Nanobody edits against an AsnC/Lrp ligand binding domain protein

The target was the transcription regulator AsnC/Lrp ligand binding domain-containing protein from Bacteria candidate phyla.

Target sequence: MTKATAGKRVKAYVLIETAAGKAKVVKKSLSRIKSGPSTMVHLDGITGPFDFIAIVEGPNLDAVGRLVTDGIGAIDGVTRTTTCIAVSIG

Starting nanobody (numbered sequentially, not by an antibody scheme): EVQLVESGGGLVQAGGSLRLSCAASGFTFSRSAMGWYRQAPGKQRVVVASISGSGSTYYPDSVKGRFTISRDNAKNTVYLQMNSLKPEDTAVYYCAKIYPLFSDPEHWGQGTQVTVSS

Folding the sequences together gives this model.
Amino acid sequence: MTKATAGKRVKAYVLIETAAGKAKVVKKSLSRIKSGPSTMVHLDGITGPFDFIAIVEGPNLDAVGRLVTDGIGAIDGVTRTTTCIAVSIG
Amino acid sequence: EVQLVESGGGLVQAGGSLRLSCAASGFTFSRSAMGWYRQAPGKQRVVVASISGSGSTYYPDSVKGRFTISRDNAKNTVYLQMNSLKPEDTAVYYCAKIYPLFSDPEHWGQGTQVTVSS
């Protein structure tokens, strides 16, 4: 008998670089991500070497990785992502 | 223009199997996520399977172990194998293009009726 229990959720900060002129189109696509096992909890446009930062939460690393690789990374106009997994430092 | 054409629905007895097919055109199929959704009378359309361009699959608990989504990129076709069918699986089944993955689809097929009798 397997009971459903709240597992340790994974939180990640995903930095997203877009191609020149694509930031608005990419933002529209990112805003449509609303379902699946992982959740995009927050999305900001930012200055600097990346154009967006997203906060993503999921049930495990594989789920977060699928959202990043198959969701975000597959958007036309996304040129690079860097994923920073939140950890406890103490 | 995105076109999605479902086939393979019909009447089947409980415990039986059906295989649905969806022929896709008008977009780069191999790069797109695809999904199967169903809508029972008076209910909202809900996902029953999805598959990413890379082949990762997702199933809700209600069909996990019974339904299998697959794709054939050479034929631009996505399939849903439905085994151990139950009367509660009765619905219109829709193929959908999902972009980006984990979004609400904006492109749907016409649907194919699946009816599971006791």
């Amino acid at each position: 008998m397997t009971k459903a229990t709240a597992g340790k959720r994974v939180k990640a900060y995903v930095l997203i670089e877009t191609a020149a002129g694509k930031a608005k189109v990419v933002k529209k696509s990112l805003s449509r991500i609303k379902s699946g096992p992982s959740t995009m909890v927050h999305l900001d446009g930012i200055t600097g070497p990346f154009d967006f930062i997203a906060i993503v939460e999921g049930p495990n690393l594989d789920a977060v990785g699928r959202l990043v690789t198959d969701g975000i990374g597959a958007i036309d106009g996304v040129t690079r992502t860097t994923t920073c997994i939140a950890v406890s430092i103490g | 223009e995105v076109q999605l054409v479902e086939s393979g629905g019909g009447l089947v007895q409980a415990g039986g199997s059906l295989r649905l097919s969806c022929a896709a055109s008008g977009f780069t199929f191999s790069r797109s996520a695809m999904g199967w959704y169903r809508q029972a009378p008076g209910k909202q359309r809900v996902v029953v399977a999805s598959i990413s361009g890379s082949g990762s699959t997702y199933y809700p608990d209600s069909v996990k172990g019974r339904f299998t989504i697959s794709r054939d990129n050479a034929k631009n076709t996505v399939y849903l194998q439905m085994n151990s069918l139950k009367p509660e699986d009765t619905a219109v089944y829709y193929c959908a293009k999902i972009y980006p993955l984990f979004s609400d689809p904006e492109h749907w097929g016409q649907g194919t009726q699946v009816t599971v009798s006791s």

All structures and outcomes came from computational prediction rather than measurement, and real binding may differ.

Design 1. If tested, the binder with alanine 33 to serine in CDR1 and proline 100 to asparagine in CDR3 was expected to come out far behind the running best, the starting nanobody. Ala33 had made no steady contact, whereas Pro100 had rested against target Ser29, Arg32, Ile33 and Ile75. The edited binder could not be placed reliably, so its contacts were unknown, and neither edit was kept.

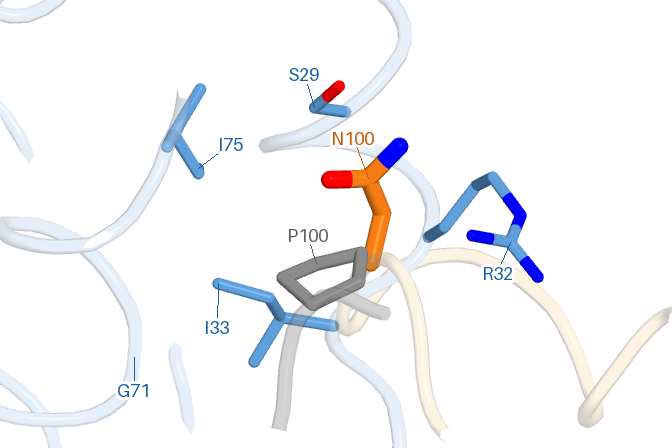
Proline 100 to asparagine overlaid on the earlier pose near target Ser29, Arg32 and Ile75, with the old side chain gray, the new one orange and target residues blue. Dashes in these pictures mark polar contacts in a single prediction; some don't hold up in repeat predictions, and the text doesn't count them.

Design 2. With isoleucine 98 to leucine and proline 100 to asparagine, both in CDR3, the binder was expected to bind much less tightly. Ile98 had no steady hold on the target, although changing its branching could have affected the loop. No trustworthy complex emerged to show what replaced the proline's packing, and both edits were dropped.

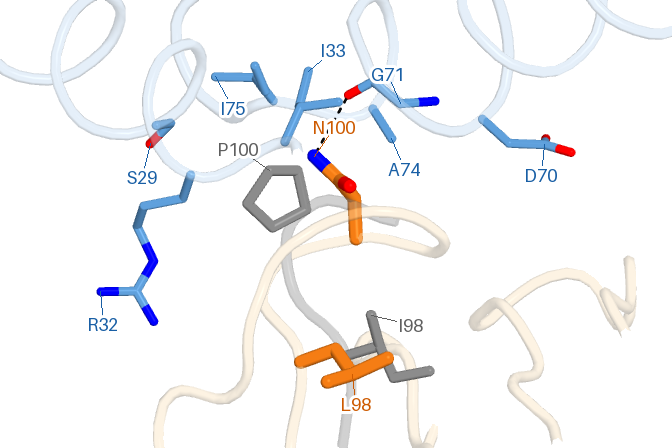
Isoleucine 98 to leucine and proline 100 to asparagine, with target Ser29, Arg32 and Ile75.

Design 3. Bearing alanine 33 to serine in CDR1 and serine 103 to glycine in CDR3, the binder was predicted to bind far less strongly. Glycine removed the side chain of a residue that had leaned on target Arg32. The binding mode became uncertain, the loss could be assigned to neither edit alone, and the running best was unchanged.

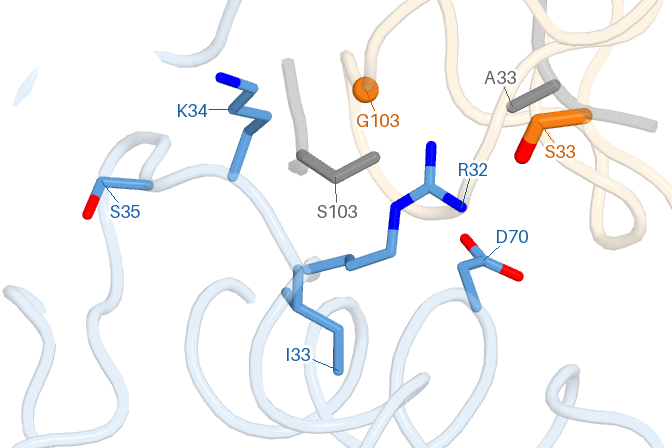
Alanine 33 to serine and serine 103 to glycine, with target Arg32, Lys34 and Asp70.

Design 4. For serine 54 to threonine in CDR2 and phenylalanine 102 to valine in CDR3, the computed effect was strongly unfavorable for binding. Ser54 had hydrogen-bonded to target Asp70. Phe102 had lain against target Ser35, Gly36, Pro37 and Leu67 while pairing its backbone with those of Lys34 and Ser35. Valine may have been too short to cover this patch, but the rejected design gave no dependable structure.

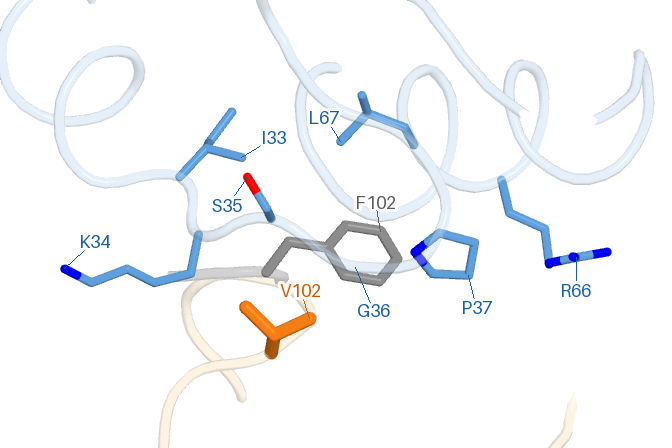
Phenylalanine 102 to valine, with target Ser35, Gly36, Pro37 and Leu67.

Design 5. If tested, aspartate 104 to glutamine with glutamate 106 to aspartate, both in CDR3, was expected to fall far behind the running best. Both original residues had engaged target Arg32, Asp104 through a backbone hydrogen bond and Glu106 through packing and a salt bridge. Neutralizing one acid and shortening the other plausibly suited the arginine less well. No reliable pose was found, and the edits were discarded.

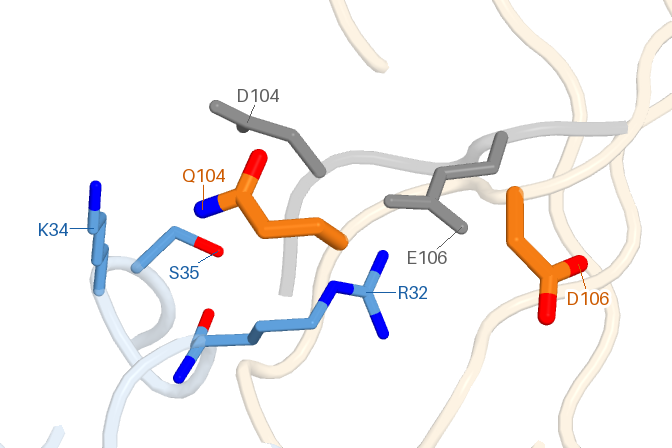
Aspartate 104 to glutamine and glutamate 106 to aspartate, overlaid on the earlier pose near target Arg32 and Lys34.

Design 6. With serine 52 to asparagine in CDR2 and phenylalanine 102 to leucine, the binder was expected to bind far less tightly. Ser52 had touched and hydrogen-bonded to target Asp70. Leucine remained hydrophobic but lacked the flat ring that may have suited target Gly36 and Pro37. The new contacts could not be established, and neither edit was retained.

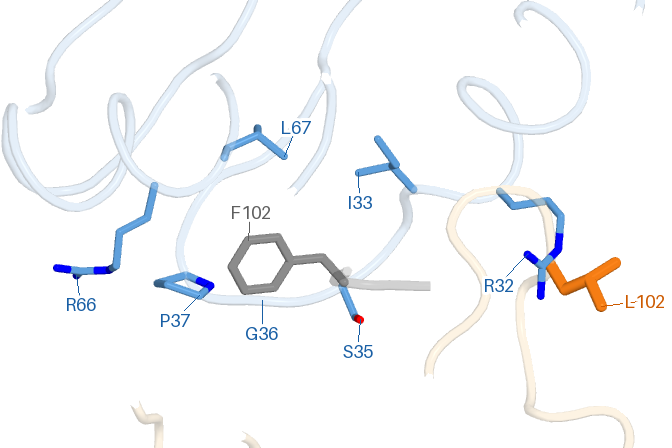
Phenylalanine 102 to leucine, overlaid on the earlier pose near target Gly36, Pro37 and Leu67.

Design 7. Bearing proline 100 to asparagine and serine 103 to glycine, the binder was predicted to bind far more strongly, and it became the running best. Asn100 gave up the proline's packing on target Ser29, Arg32 and Ile33 but stayed against Ile75 and hydrogen-bonded to both the side chain and backbone of Ser29. Gly103 only grazed target Arg32, Ile33 and Lys34. Elsewhere, the backbone of binder Thr57 bonded to target Arg66, and binder Tyr58 met target Gly36 and Pro37. Target Asp70 lost its packing with binder Ser52 and its bond to Ser54, and target Arg32 lost its bond to the binder's Tyr99 backbone. Each edit had fared poorly with other partners, suggesting that glycine's backbone freedom let the asparagine reach its bonds, although neither was tried alone.

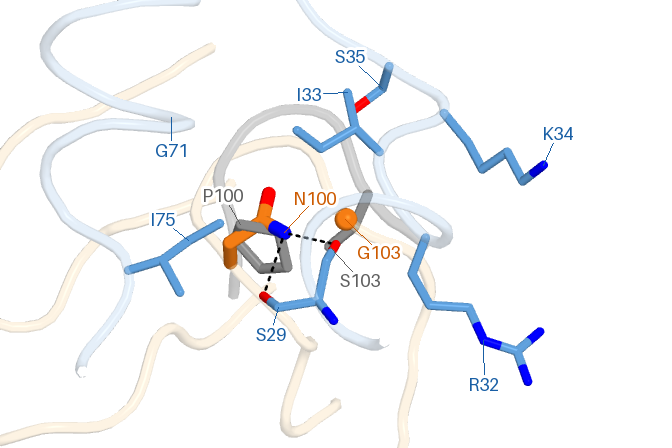
Proline 100 to asparagine and serine 103 to glycine, with target Ser29, Arg32, Lys34 and Ile75.

Design 8. For tyrosine 58 to histidine in CDR2 and tyrosine 99 to phenylalanine in CDR3, the predicted effect on binding was strongly unfavorable. Tyr58 had covered target Gly36 and Pro37, while Tyr99 had lain along target Lys28, Ser29 and Arg32, its backbone bonded to Ser29. Either the smaller histidine ring or the missing hydroxyl could have mattered. The design had no credible placement and was set aside.

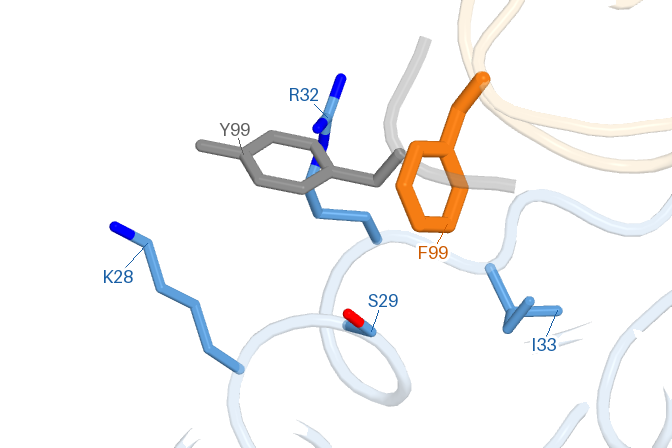
Tyrosine 99 to phenylalanine, with target Lys28, Ser29 and Arg32.

Design 9. If tested, isoleucine 98 to arginine with phenylalanine 102 to leucine was expected to trail the running best by a wide margin. Ile98 had still lacked steady contact, but Phe102 had extended its packing to target Arg66, Asp70 and Gly71. Leucine may have underfilled that site, and arginine added positive charge to a loop facing basic target residues. The complex remained unresolved, and both edits were dropped.

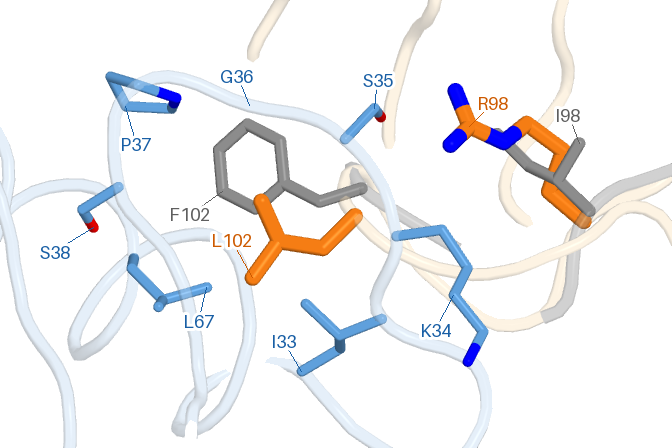
Isoleucine 98 to arginine and phenylalanine 102 to leucine, overlaid on the earlier pose near target Gly36, Pro37 and Leu67.

Design 10. With tyrosine 99 to phenylalanine and phenylalanine 102 to tyrosine, the binder was expected to bind much less tightly. The edits removed a hydroxyl from the ring beside target Lys28 and Arg32 and added one to the ring beside target Pro37 and Leu67. Keeping both positions aromatic was apparently insufficient. No convincing pose showed why, and the running best stood.

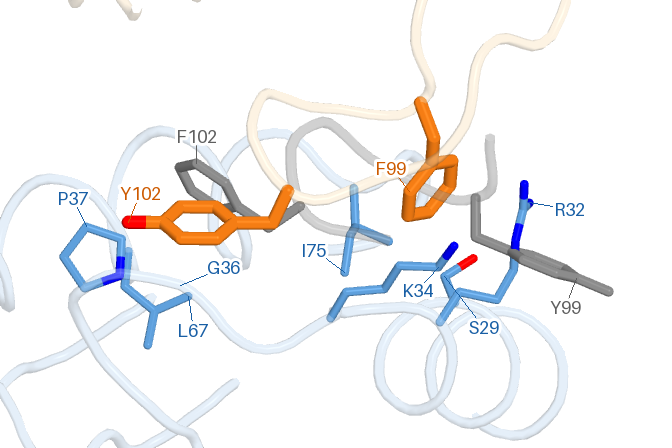
Tyrosine 99 to phenylalanine and phenylalanine 102 to tyrosine, with target Ser29, Arg32, Pro37 and Leu67.

Design 11. Bearing asparagine 100 to glycine and phenylalanine 102 to leucine, the binder was predicted to bind far less strongly. It lacked both the amide that had bonded to target Ser29 and the ring that had spanned target Pro37 and Leu67. Either loss might have accounted for its uncertain placement, and it was not carried forward.

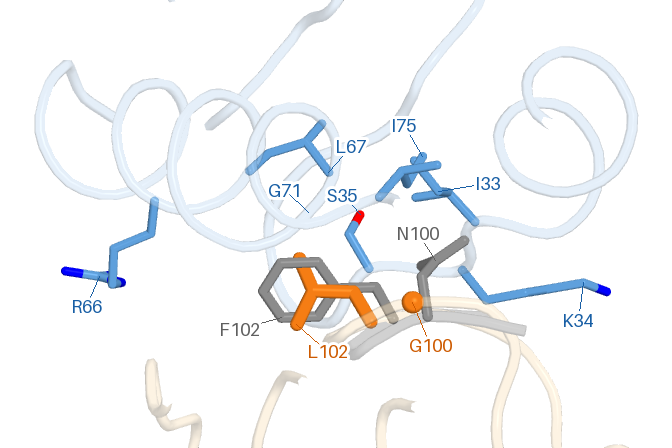
Asparagine 100 to glycine and phenylalanine 102 to leucine, with target Ser35, Leu67 and Ile75.

Design 12. For tyrosine 99 to isoleucine and leucine 101 to valine, both in CDR3, the modelled effect on binding was strongly unfavorable. Tyr99 had rested on the target helix bearing Lys28, Ser29 and Arg32, and Leu101 on target Asp70. The smaller, beta-branched replacements may have lost reach or constrained the loop. No dependable complex was obtained, and the pair was rejected.

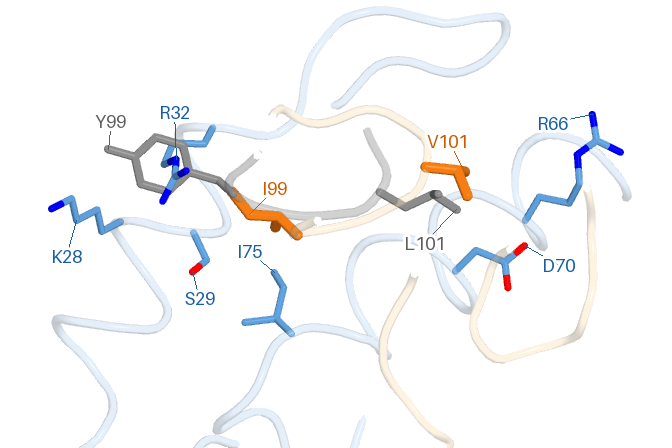
Tyrosine 99 to isoleucine and leucine 101 to valine, with target Lys28, Arg32 and Asp70.

Design 13. If tested, phenylalanine 102 to leucine with aspartate 104 to methionine was expected to come out far behind the running best. Asp104 had paired backbones with target Arg32 and touched target Lys34. Methionine removed a negative charge beside these basic residues, while leucine again removed the ring from the target's Pro37 patch. With the binding mode undetermined, the effects could not be separated, and neither edit was kept.

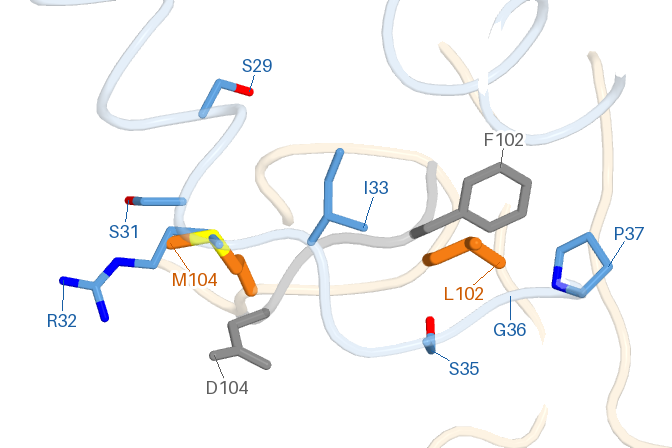
Phenylalanine 102 to leucine and aspartate 104 to methionine, overlaid on the earlier pose near target Arg32, Ser35 and Pro37.

Design 14. With tyrosine 99 to phenylalanine and asparagine 100 to glycine, the binder was expected to bind far less tightly. Phe99 still met target Lys28 and Arg32 but lost its packing and backbone bond with Ser29, and Gly100 made no steady contact. A new backbone bond from binder Pro105 to target Arg32 apparently did not make up for releasing Ser29. The edits were discarded.

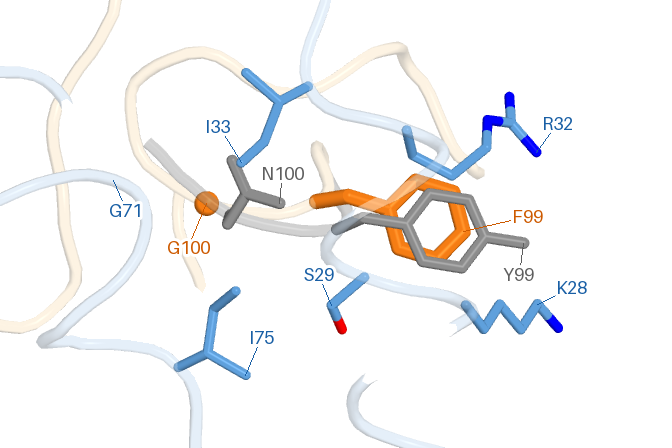
Tyrosine 99 to phenylalanine and asparagine 100 to glycine, with target Lys28, Ser29, Arg32 and Ile75.

Design 15. Bearing asparagine 100 to histidine and glycine 103 to alanine, the binder was predicted to bind much less strongly. Histidine may have been unable to reproduce the amide's bonds to target Ser29, and alanine may have restricted the loop where it skimmed target Arg32 to Lys34. No reliable structure supported either explanation, and the running best was unchanged.

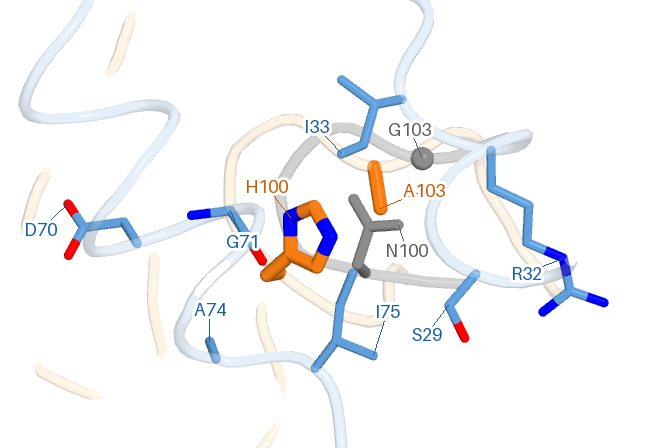
Asparagine 100 to histidine and glycine 103 to alanine, with target Ser29, Arg32 and Ile75.

Design 16. For asparagine 100 to glycine and phenylalanine 102 to tyrosine, the computed effect on binding was strongly unfavorable. Tyr102 preserved the backbone bonds and all the packing except that with target Arg66. Gly100, however, lost target Ser29 and Ile75, and the backbone bond from binder Tyr99 to Ser29 also disappeared. This pointed toward the glycine as the costlier edit without isolating it, and neither was retained.

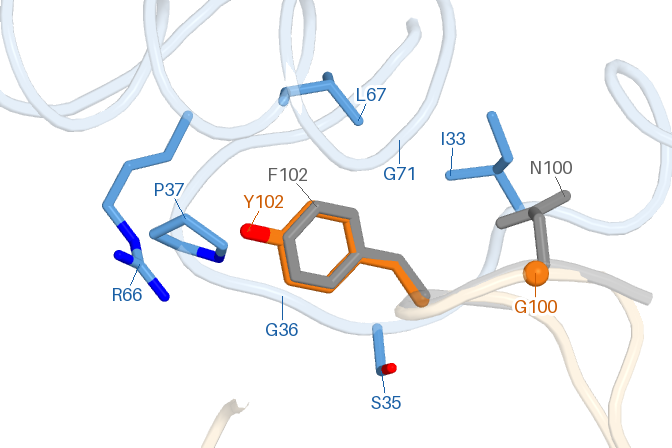
Asparagine 100 to glycine and phenylalanine 102 to tyrosine, with target Gly36, Pro37, Arg66 and Leu67.

Design 17. If tested, isoleucine 98 to leucine with proline 105 to alanine, both in CDR3, was expected to come out ahead of the running best, which it replaced. Neither position touched the target steadily before or after, so their contacts did not explain the gain. Removing a beta branch and a rigid proline may have eased the loop into its bound shape.

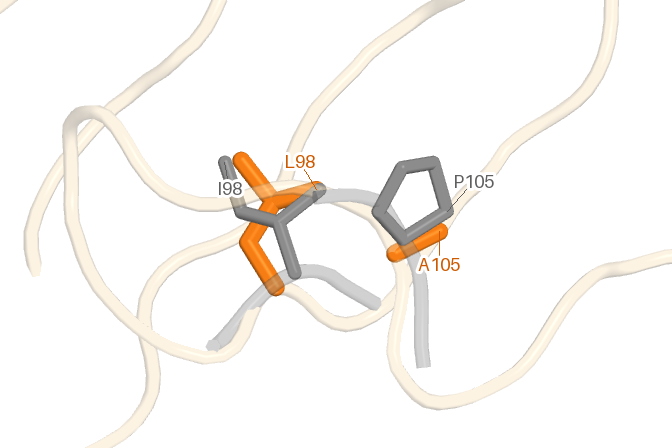
Isoleucine 98 to leucine and proline 105 to alanine, with no target residue near enough to be drawn.

Design 18. With tyrosine 99 to phenylalanine and phenylalanine 102 to tyrosine, the binder was expected to bind far less tightly than the new running best. The original rings had kept their places, Tyr99 on target Lys28, Ser29 and Arg32, and Phe102 around target Pro37 and Leu67. As in design 10, exchanging them left no trustworthy pose, and the edits were dropped.

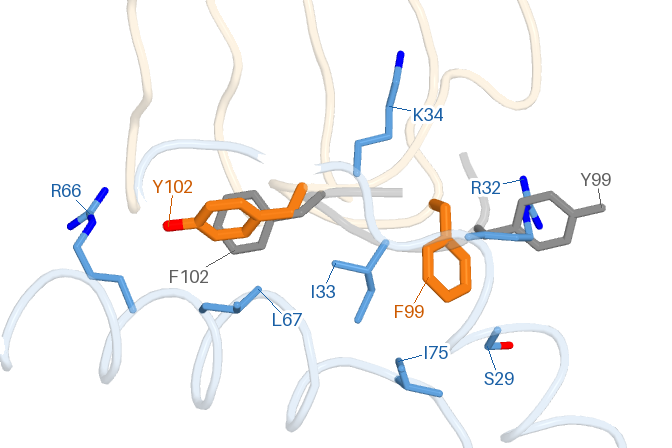
Tyrosine 99 to phenylalanine and phenylalanine 102 to tyrosine, with target Ser29, Arg32, Arg66 and Leu67.

The overall best was design 17: EVQLVESGGGLVQAGGSLRLSCAASGFTFSRSAMGWYRQAPGKQRVVVASISGSGSTYYPDSVKGRFTISRDNAKNTVYLQMNSLKPEDTAVYYCAKLYNLFGDAEHWGQGTQVTVSS

It carried isoleucine 98 to leucine, proline 100 to asparagine, serine 103 to glycine and proline 105 to alanine. Its interface was confidently modelled, and it was predicted to bind far better than the starting nanobody.

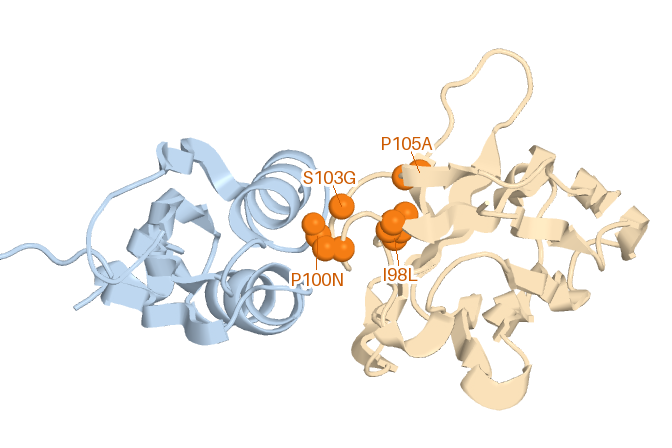
The whole final complex, with the target pale blue, the binder pale orange and side chains that differ from the start as orange spheres.

The predictions favored an interface carried mainly by CDR3. Binder Tyr99 lay along the target helix at Lys28, Ser29 and Arg32, and the small amide of Asn100 bonded to Ser29. Binder Phe102 fitted between the target's Ser35 to Pro37 loop and its Arg66 to Gly71 helix, with binder Leu101 against target Asp70. Glycine at binder position 103 was favored together with Asn100, and Leu98 together with Ala105, possibly for loop shape. In the best design, binder Asp104 and Arg31 formed salt bridges with target Arg32 and Asp76, respectively. CDR2 added Ser56 against target Asp70, the Thr57 backbone against Arg66, and Tyr58 against Gly36 and Pro37.

The predictions disfavored every design that replaced binder Tyr99 or Phe102, even with a similar aromatic, or replaced Asn100 once it was present. Designs that removed the acid at binder position 104 or altered the contacting CDR2 residues also fared poorly. All edits came in pairs, so these cautions were firmest for positions 99, 100 and 102, which were changed repeatedly with different partners.